# Reshaping a nanobody against a hydrogenase nickel incorporation protein

The target was a bacterial hydrogenase nickel incorporation protein, which helps deliver nickel to maturing hydrogenases.

Target sequence: MHEASLMDSLMFAINQSARAHGAKRVKWVRVRIGAHCHLSAAHLQHHYDEAAAGTVAEGAQLEIIQDDNETSPHADIVVLDSLEIETD

The site combined the target's N-terminal helix (H2 to A13), a strand (V78 to L80), the loop preceding that strand (S72 to I77), and loop residues C37 and L39. The binder was a 116-residue nanobody, numbered sequentially rather than by an antibody scheme.

Starting sequence: EVQLVESGGGLVQAGGSLGLSCSASGLSVGIYVNGWYRQAPGKQREFVARIGWFESTKYADTVKGRFTISRDNAKNTVYLQMNSLKPEDTAVYYCSSLNVILEEYWGQGTLVTVSS

Every structure and effect on binding here was computed by a predictive model, not measured. Each trial made swaps in the parent sequence, the best design up to that point. Swapped residues always belong to the binder.

## Trial 1: G30V, V100I, L102P

These swaps changed CDR1 and CDR3 of the starting design, which had no reliable pose and so no assignable contacts. With all three, predicted affinity fell. The variant was not confidently placed either, leaving no structural explanation.

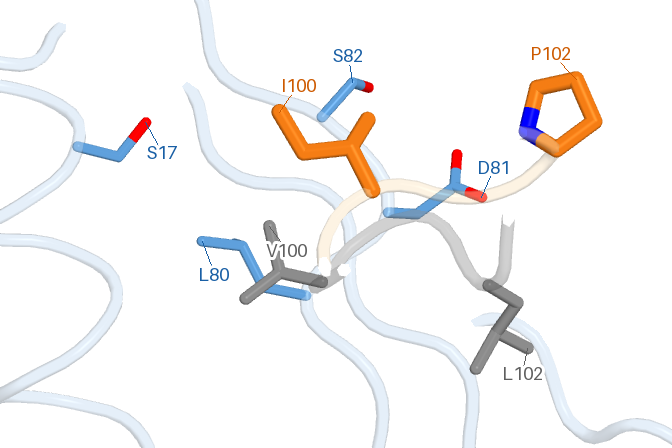
V100I and L102P near target S17, L80, D81 and S82, with the old binder laid onto the new pose; in close-ups, old side chains are gray, new ones orange and target residues blue. Throughout, dashed lines are the polar contacts of just the one model drawn; the description keeps to bonds found in a majority of the models.

## Trial 2: L98F, L102P

Two CDR3 leucines, neither with known contacts, became an aromatic residue and a proline. The pair appeared detrimental to predicted binding. Again there was no dependable pose to interpret.

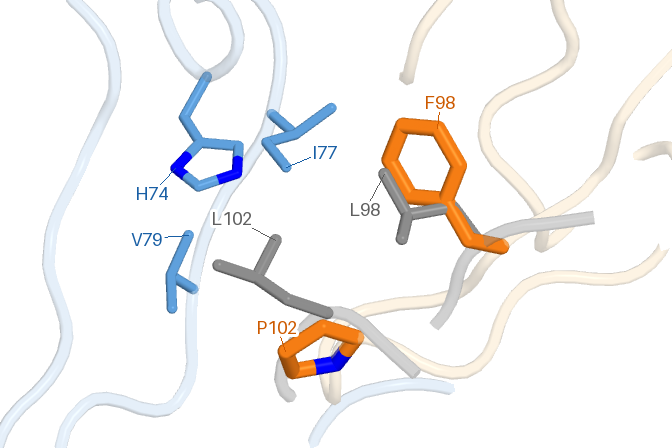
L98F and L102P beside target H74, I77 and V79.

## Trial 3: G30R, K58R

Arginines replaced G30 in CDR1 and K58 in CDR2 of the still unplaced binder. The computed call was far better, and this became the parent sequence. A defined pose emerged: R30 formed a salt bridge with target D8 and a hydrogen bond to S5, while R58 paired with target D76. Engaging acids on both helix and loop probably fixed the orientation, though neither swap was tested alone.

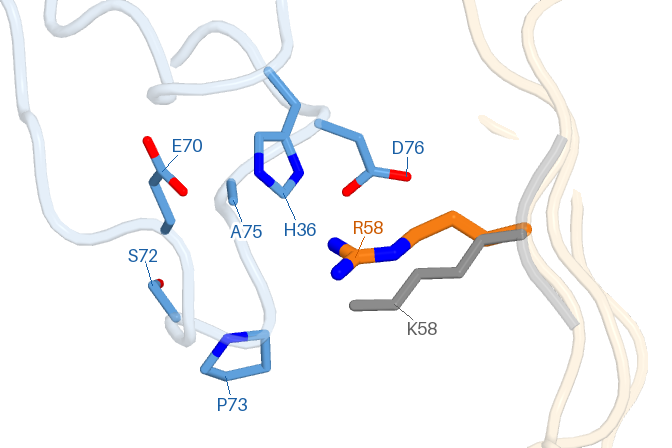
K58R among target H36, E70, S72, P73, A75 and D76.

## Trial 4: I31T, Y32H, V33T

In CDR1, I31 lay against target S9 and F12 and made a backbone hydrogen bond to S9; Y32 grazed F12, and V33 rested on I77. With all three made more polar, predicted engagement was severely impaired. No reliable pose remained, perhaps because too much nonpolar surface went at once.

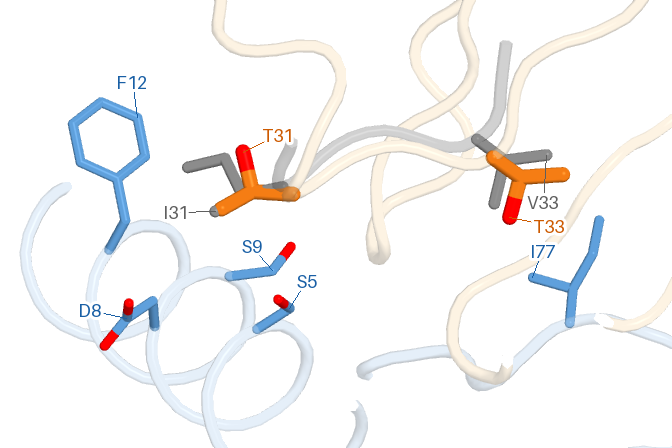
I31T and V33T near target S5, D8, S9, F12 and I77.

## Trial 5: I31S

Here only I31, the contact with target S9 and F12, changed. The parent sequence remained the better binder in the prediction. Serine kept the backbone hydrogen bond but lost the packing, which suggested that side-chain bulk mattered here. A new contact between binder F54 and target L39 did not make up for it.

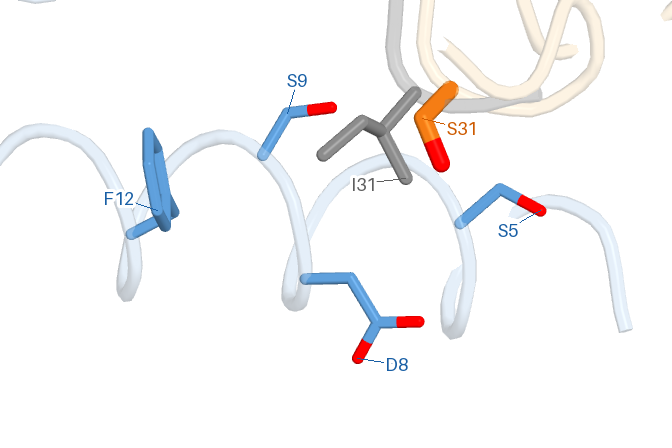
I31S facing target S5, D8, S9 and F12.

## Trial 6: I31L

The same isoleucine, lying on target S9 and F12, became its isomer. In short, predicted binding was about unchanged, and the parent sequence stayed. Leucine kept the backbone bond and packed against D8 and S9, although it missed F12 and binder W53 lost touch with S9. Comparable aliphatic bulk apparently sufficed.

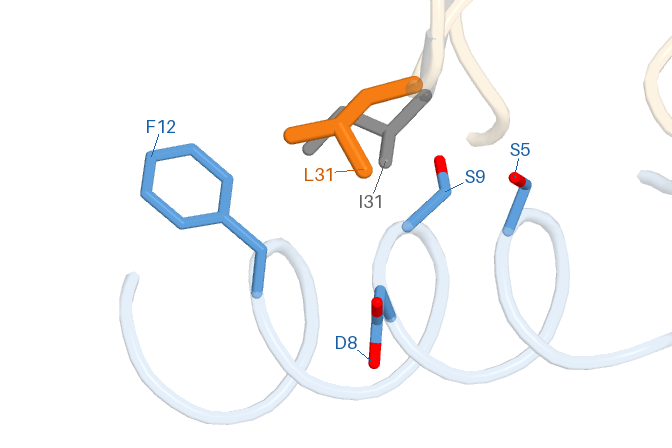
I31L facing target S5, D8, S9 and F12.

## Trial 7: V100A, L102A

In CDR3, V100 nestled against target S9, L10 and L80, hydrogen-bonding main chain to main chain with L80; L102 covered H74 and V79. With both trimmed to alanine, predicted affinity dropped sharply. The model no longer placed the binder confidently, plausibly because methyl groups could not cover this largely hydrophobic surface.

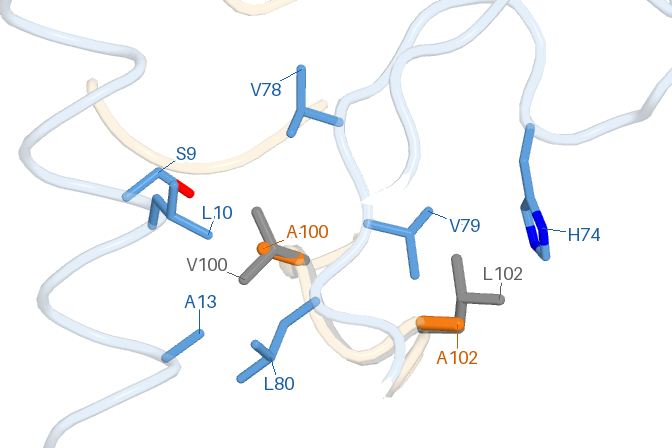
V100A and L102A near target S9, L10, A13, H74 and V78 to L80.

## Trial 8: V100I

This swap added one carbon to the valine touching target S9, L10 and L80. It appeared beneficial to predicted binding and was carried forward. Isoleucine kept L10, L80 and the main-chain bond, and traded S9 for V78 and V79. It probably filled the space along the strand better while retaining the beta-branching that suits an extended backbone.

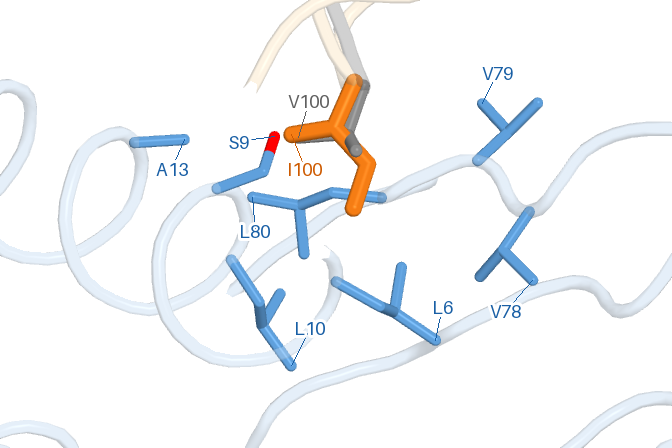
V100I among target L6, S9, L10, A13 and V78 to L80.

## Trial 9: R30Y, F54A

R30 bonded to target S5 and D8, while F54 in CDR2 lay across H2, E3, L6 and L39. The computed verdict was far worse. Y30 merely leaned on D8 and S9, and A54 reached only H2, by packing and a backbone hydrogen bond. Binder V29 and Y32 gained contacts, but I31 lost S9 and W53 lost S5. Losing both a salt bridge and an aromatic ring likely unsettled the hold on the helix.

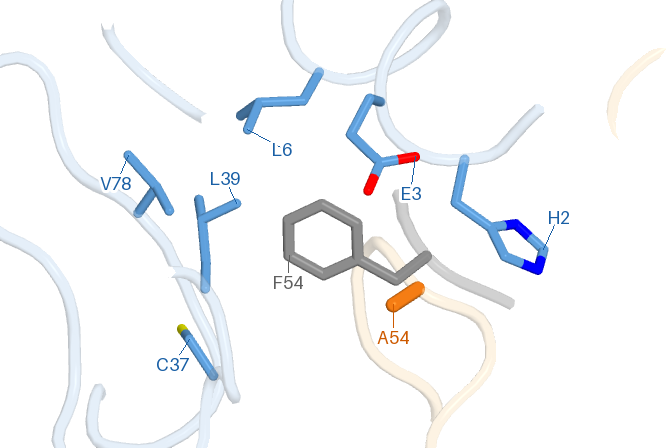
F54A near target H2, E3, L6, C37, L39 and V78.

## Trial 10: S28P, I31L, I100V

S28 had no persistent contact, I31 touched target D8, S9 and F12, and I100 spanned L10 and the strand. With these swaps, modelled engagement was impaired. P28 stayed out of contact, L31 missed F12, and V100 gave up V78 and V79 for S9. Binder E55 gained H2, but W53 lost S9 and R58 lost packing against D76. Undoing trial 8 may have contributed, though the effects could not be separated.

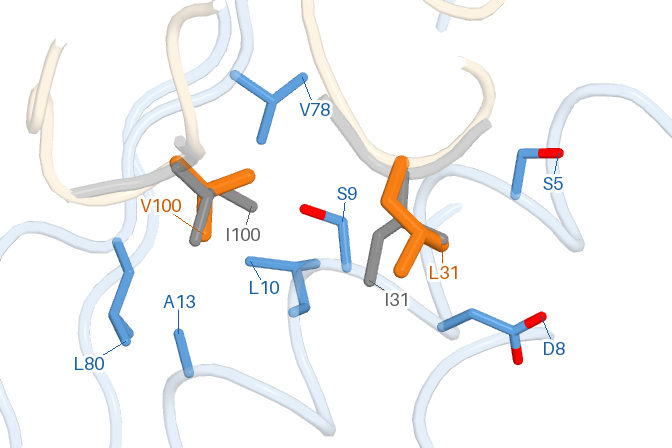
I100V and I31L near target S5, D8, S9, L10, A13, V78 and L80.

## Trial 11: I100L, L102P

I100 packed against target L10 and V78 to L80, and L102 against H74 and V79. The parent sequence was predicted to bind far better than this variant, which had no trustworthy pose. Leucine lacks beta-branching and proline constrains the backbone; either could have spoiled pairing with the strand.

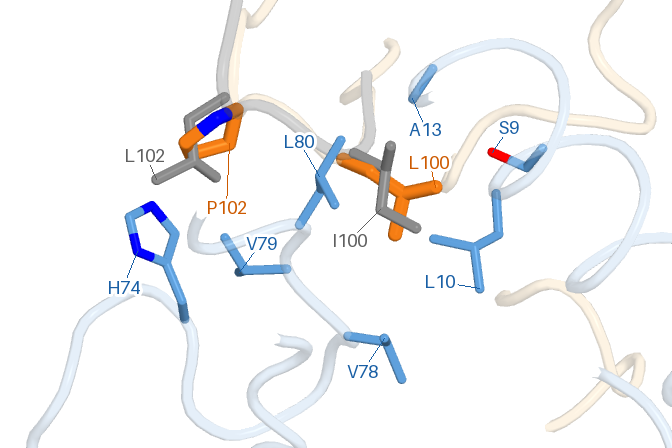
I100L and L102P near target S9, L10, A13, H74 and V78 to L80.

## Trial 12: I100F

Phenylalanine alone replaced the isoleucine wedged between target L10 and the strand. Briefly, much weaker binding was expected. The pose became uncertain, suggesting that the ring was too bulky or poorly shaped for this space.

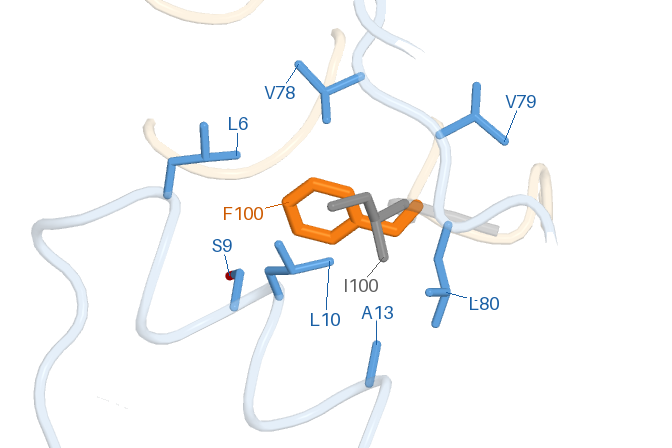
I100F among target L6, S9, L10, A13 and V78 to L80.

## Trial 13: F54S, I101Y

F54 covered target H2, E3, L6 and L39, and I101 touched L80. With both swapped, predicted affinity fell steeply. No firm pose survived. As in trial 9, removing the ring at 54 was a plausible cause, but again it had a companion swap.

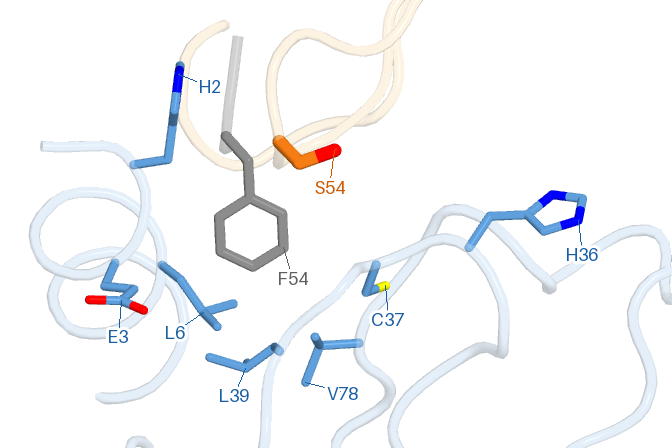
F54S near target H2, E3, L6, H36, C37, L39 and V78.

## Trial 14: R30Y, L98I

R30 held target S5 and D8, whereas L98 in CDR3 only brushed I77. The pair appeared strongly detrimental to modelled binding. Y30 packed against S5 and D8 and hydrogen-bonded to D8, and I98 settled on I77. Both R30Y variants had fared badly, hinting that a neutral contact could not replace the charge pair.

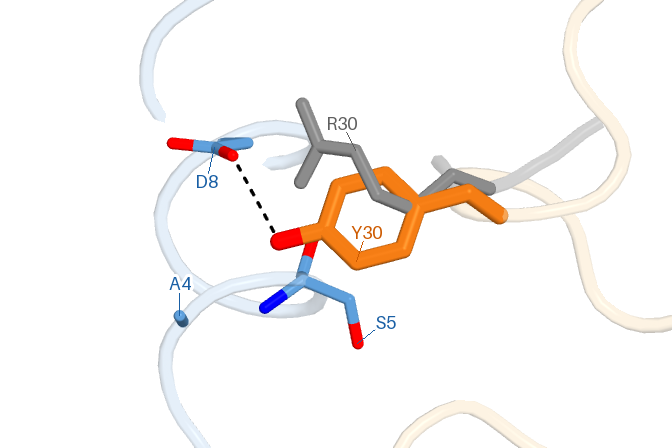
R30Y beside target A4, S5 and D8.

## Trial 15: W53F

W53 in CDR2 bridged the target's helix (S5, L6, S9) to I77 and V78. The predicted call was far worse. Phenylalanine retained L6, S9 and V78 but lost S5 and I77, so the larger indole was probably needed to span the site.

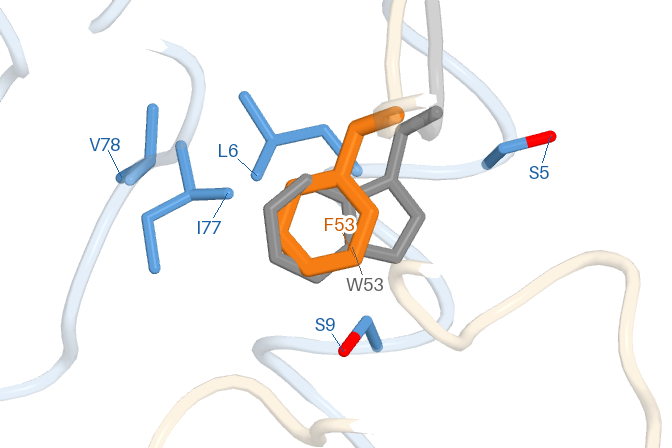
W53F among target S5, L6, S9, I77 and V78.

## Trial 16: W53K, I101G

The bridging tryptophan became lysine, and I101, which rested on target L80, became glycine. Predicted engagement was greatly impaired. The binder could not be placed with confidence. A flexible, charged chain likely substituted poorly for the indole, and glycine may have loosened CDR3.

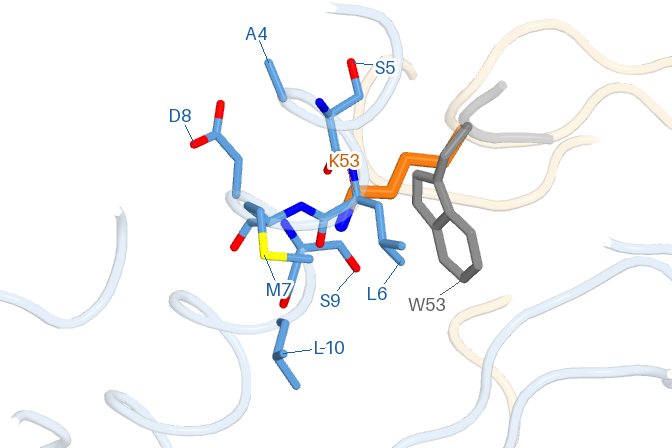
W53K near target A4 to L10, with the variant laid onto the earlier design's pose.

## Trial 17: G52N, I100V, I101T

G52 in CDR2 had no lasting contact, I100 lay on target L10 and the strand, and I101 touched L80. In the prediction, this variant far outperformed the parent sequence and replaced it. N52 hydrogen-bonded to the backbone of target D76, V100 resumed its earlier contacts, and T101 still packed against L80. The added loop bond was an attractive explanation, since valine alone had been inferior to isoleucine, but no variant isolated it.

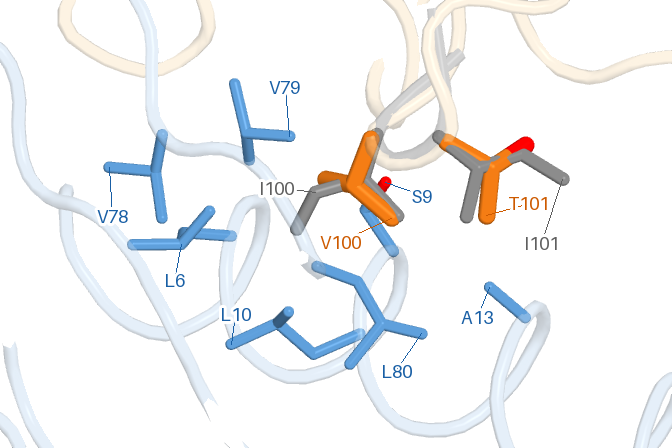
I100V and I101T near target L6, S9, L10, A13 and V78 to L80.

## Trial 18: R50E, L102Y

R50 in CDR2 formed a salt bridge with target D76 and a hydrogen bond to the P73 backbone; L102 covered H74 and V79. In short, much poorer binding was predicted. The pose was no longer credible. Glutamate would be expected to repel D76, and tyrosine may also have crowded the strand.

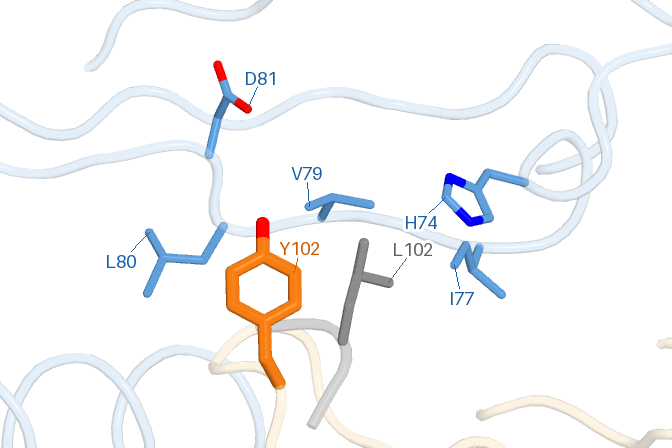
L102Y near target H74, I77, V79, L80 and D81, with the variant laid onto the earlier design's pose.

## What this target wants

The best design came from trial 17 and carried G30R, G52N, K58R and I101T, with position 100 back at valine. It had a confident modelled interface and was predicted to bind far better than the start.

Final sequence: EVQLVESGGGLVQAGGSLGLSCSASGLSVRIYVNGWYRQAPGKQREFVARINWFESTRYADTVKGRFTISRDNAKNTVYLQMNSLKPEDTAVYYCSSLNVTLEEYWGQGTLVTVSS

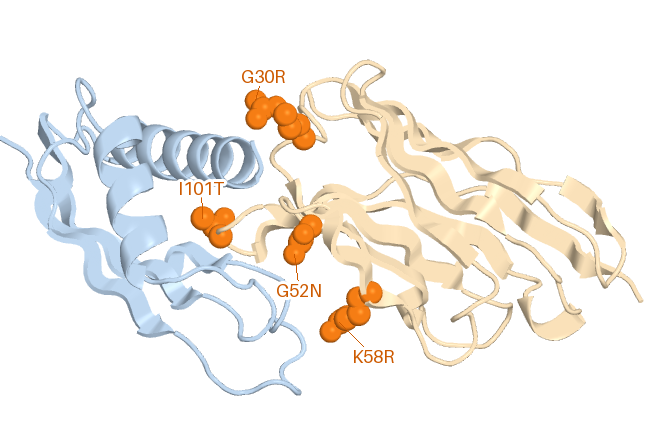
The final complex, with the target pale blue, the binder pale orange and side chains that differ from the start as orange spheres.

The predictions favored a hydrophobic centre flanked by polar anchors. Along the target's helix, they preferred arginine at binder position 30 for D8 and S5, and isoleucine or leucine at 31. At the loop, the best design used R50 for D76 and P73, N52 for the D76 backbone, and V33 for I77; R58 ended up bonded to the P73 backbone. Between helix and loop, tryptophan was favored at 53, with F54 covering target H2, L6 and C37.

Along the strand, the predictions favored valine or isoleucine at 100, backbone-paired with target L80. Threonine was accommodated at 101, and L102 stayed on H74 and V79.

Single swaps argued against serine at 31, phenylalanine at 53 and phenylalanine at 100. Combined swaps cautioned, less specifically, against losing the positive charge at 30 or 50, shrinking 54, or replacing L102.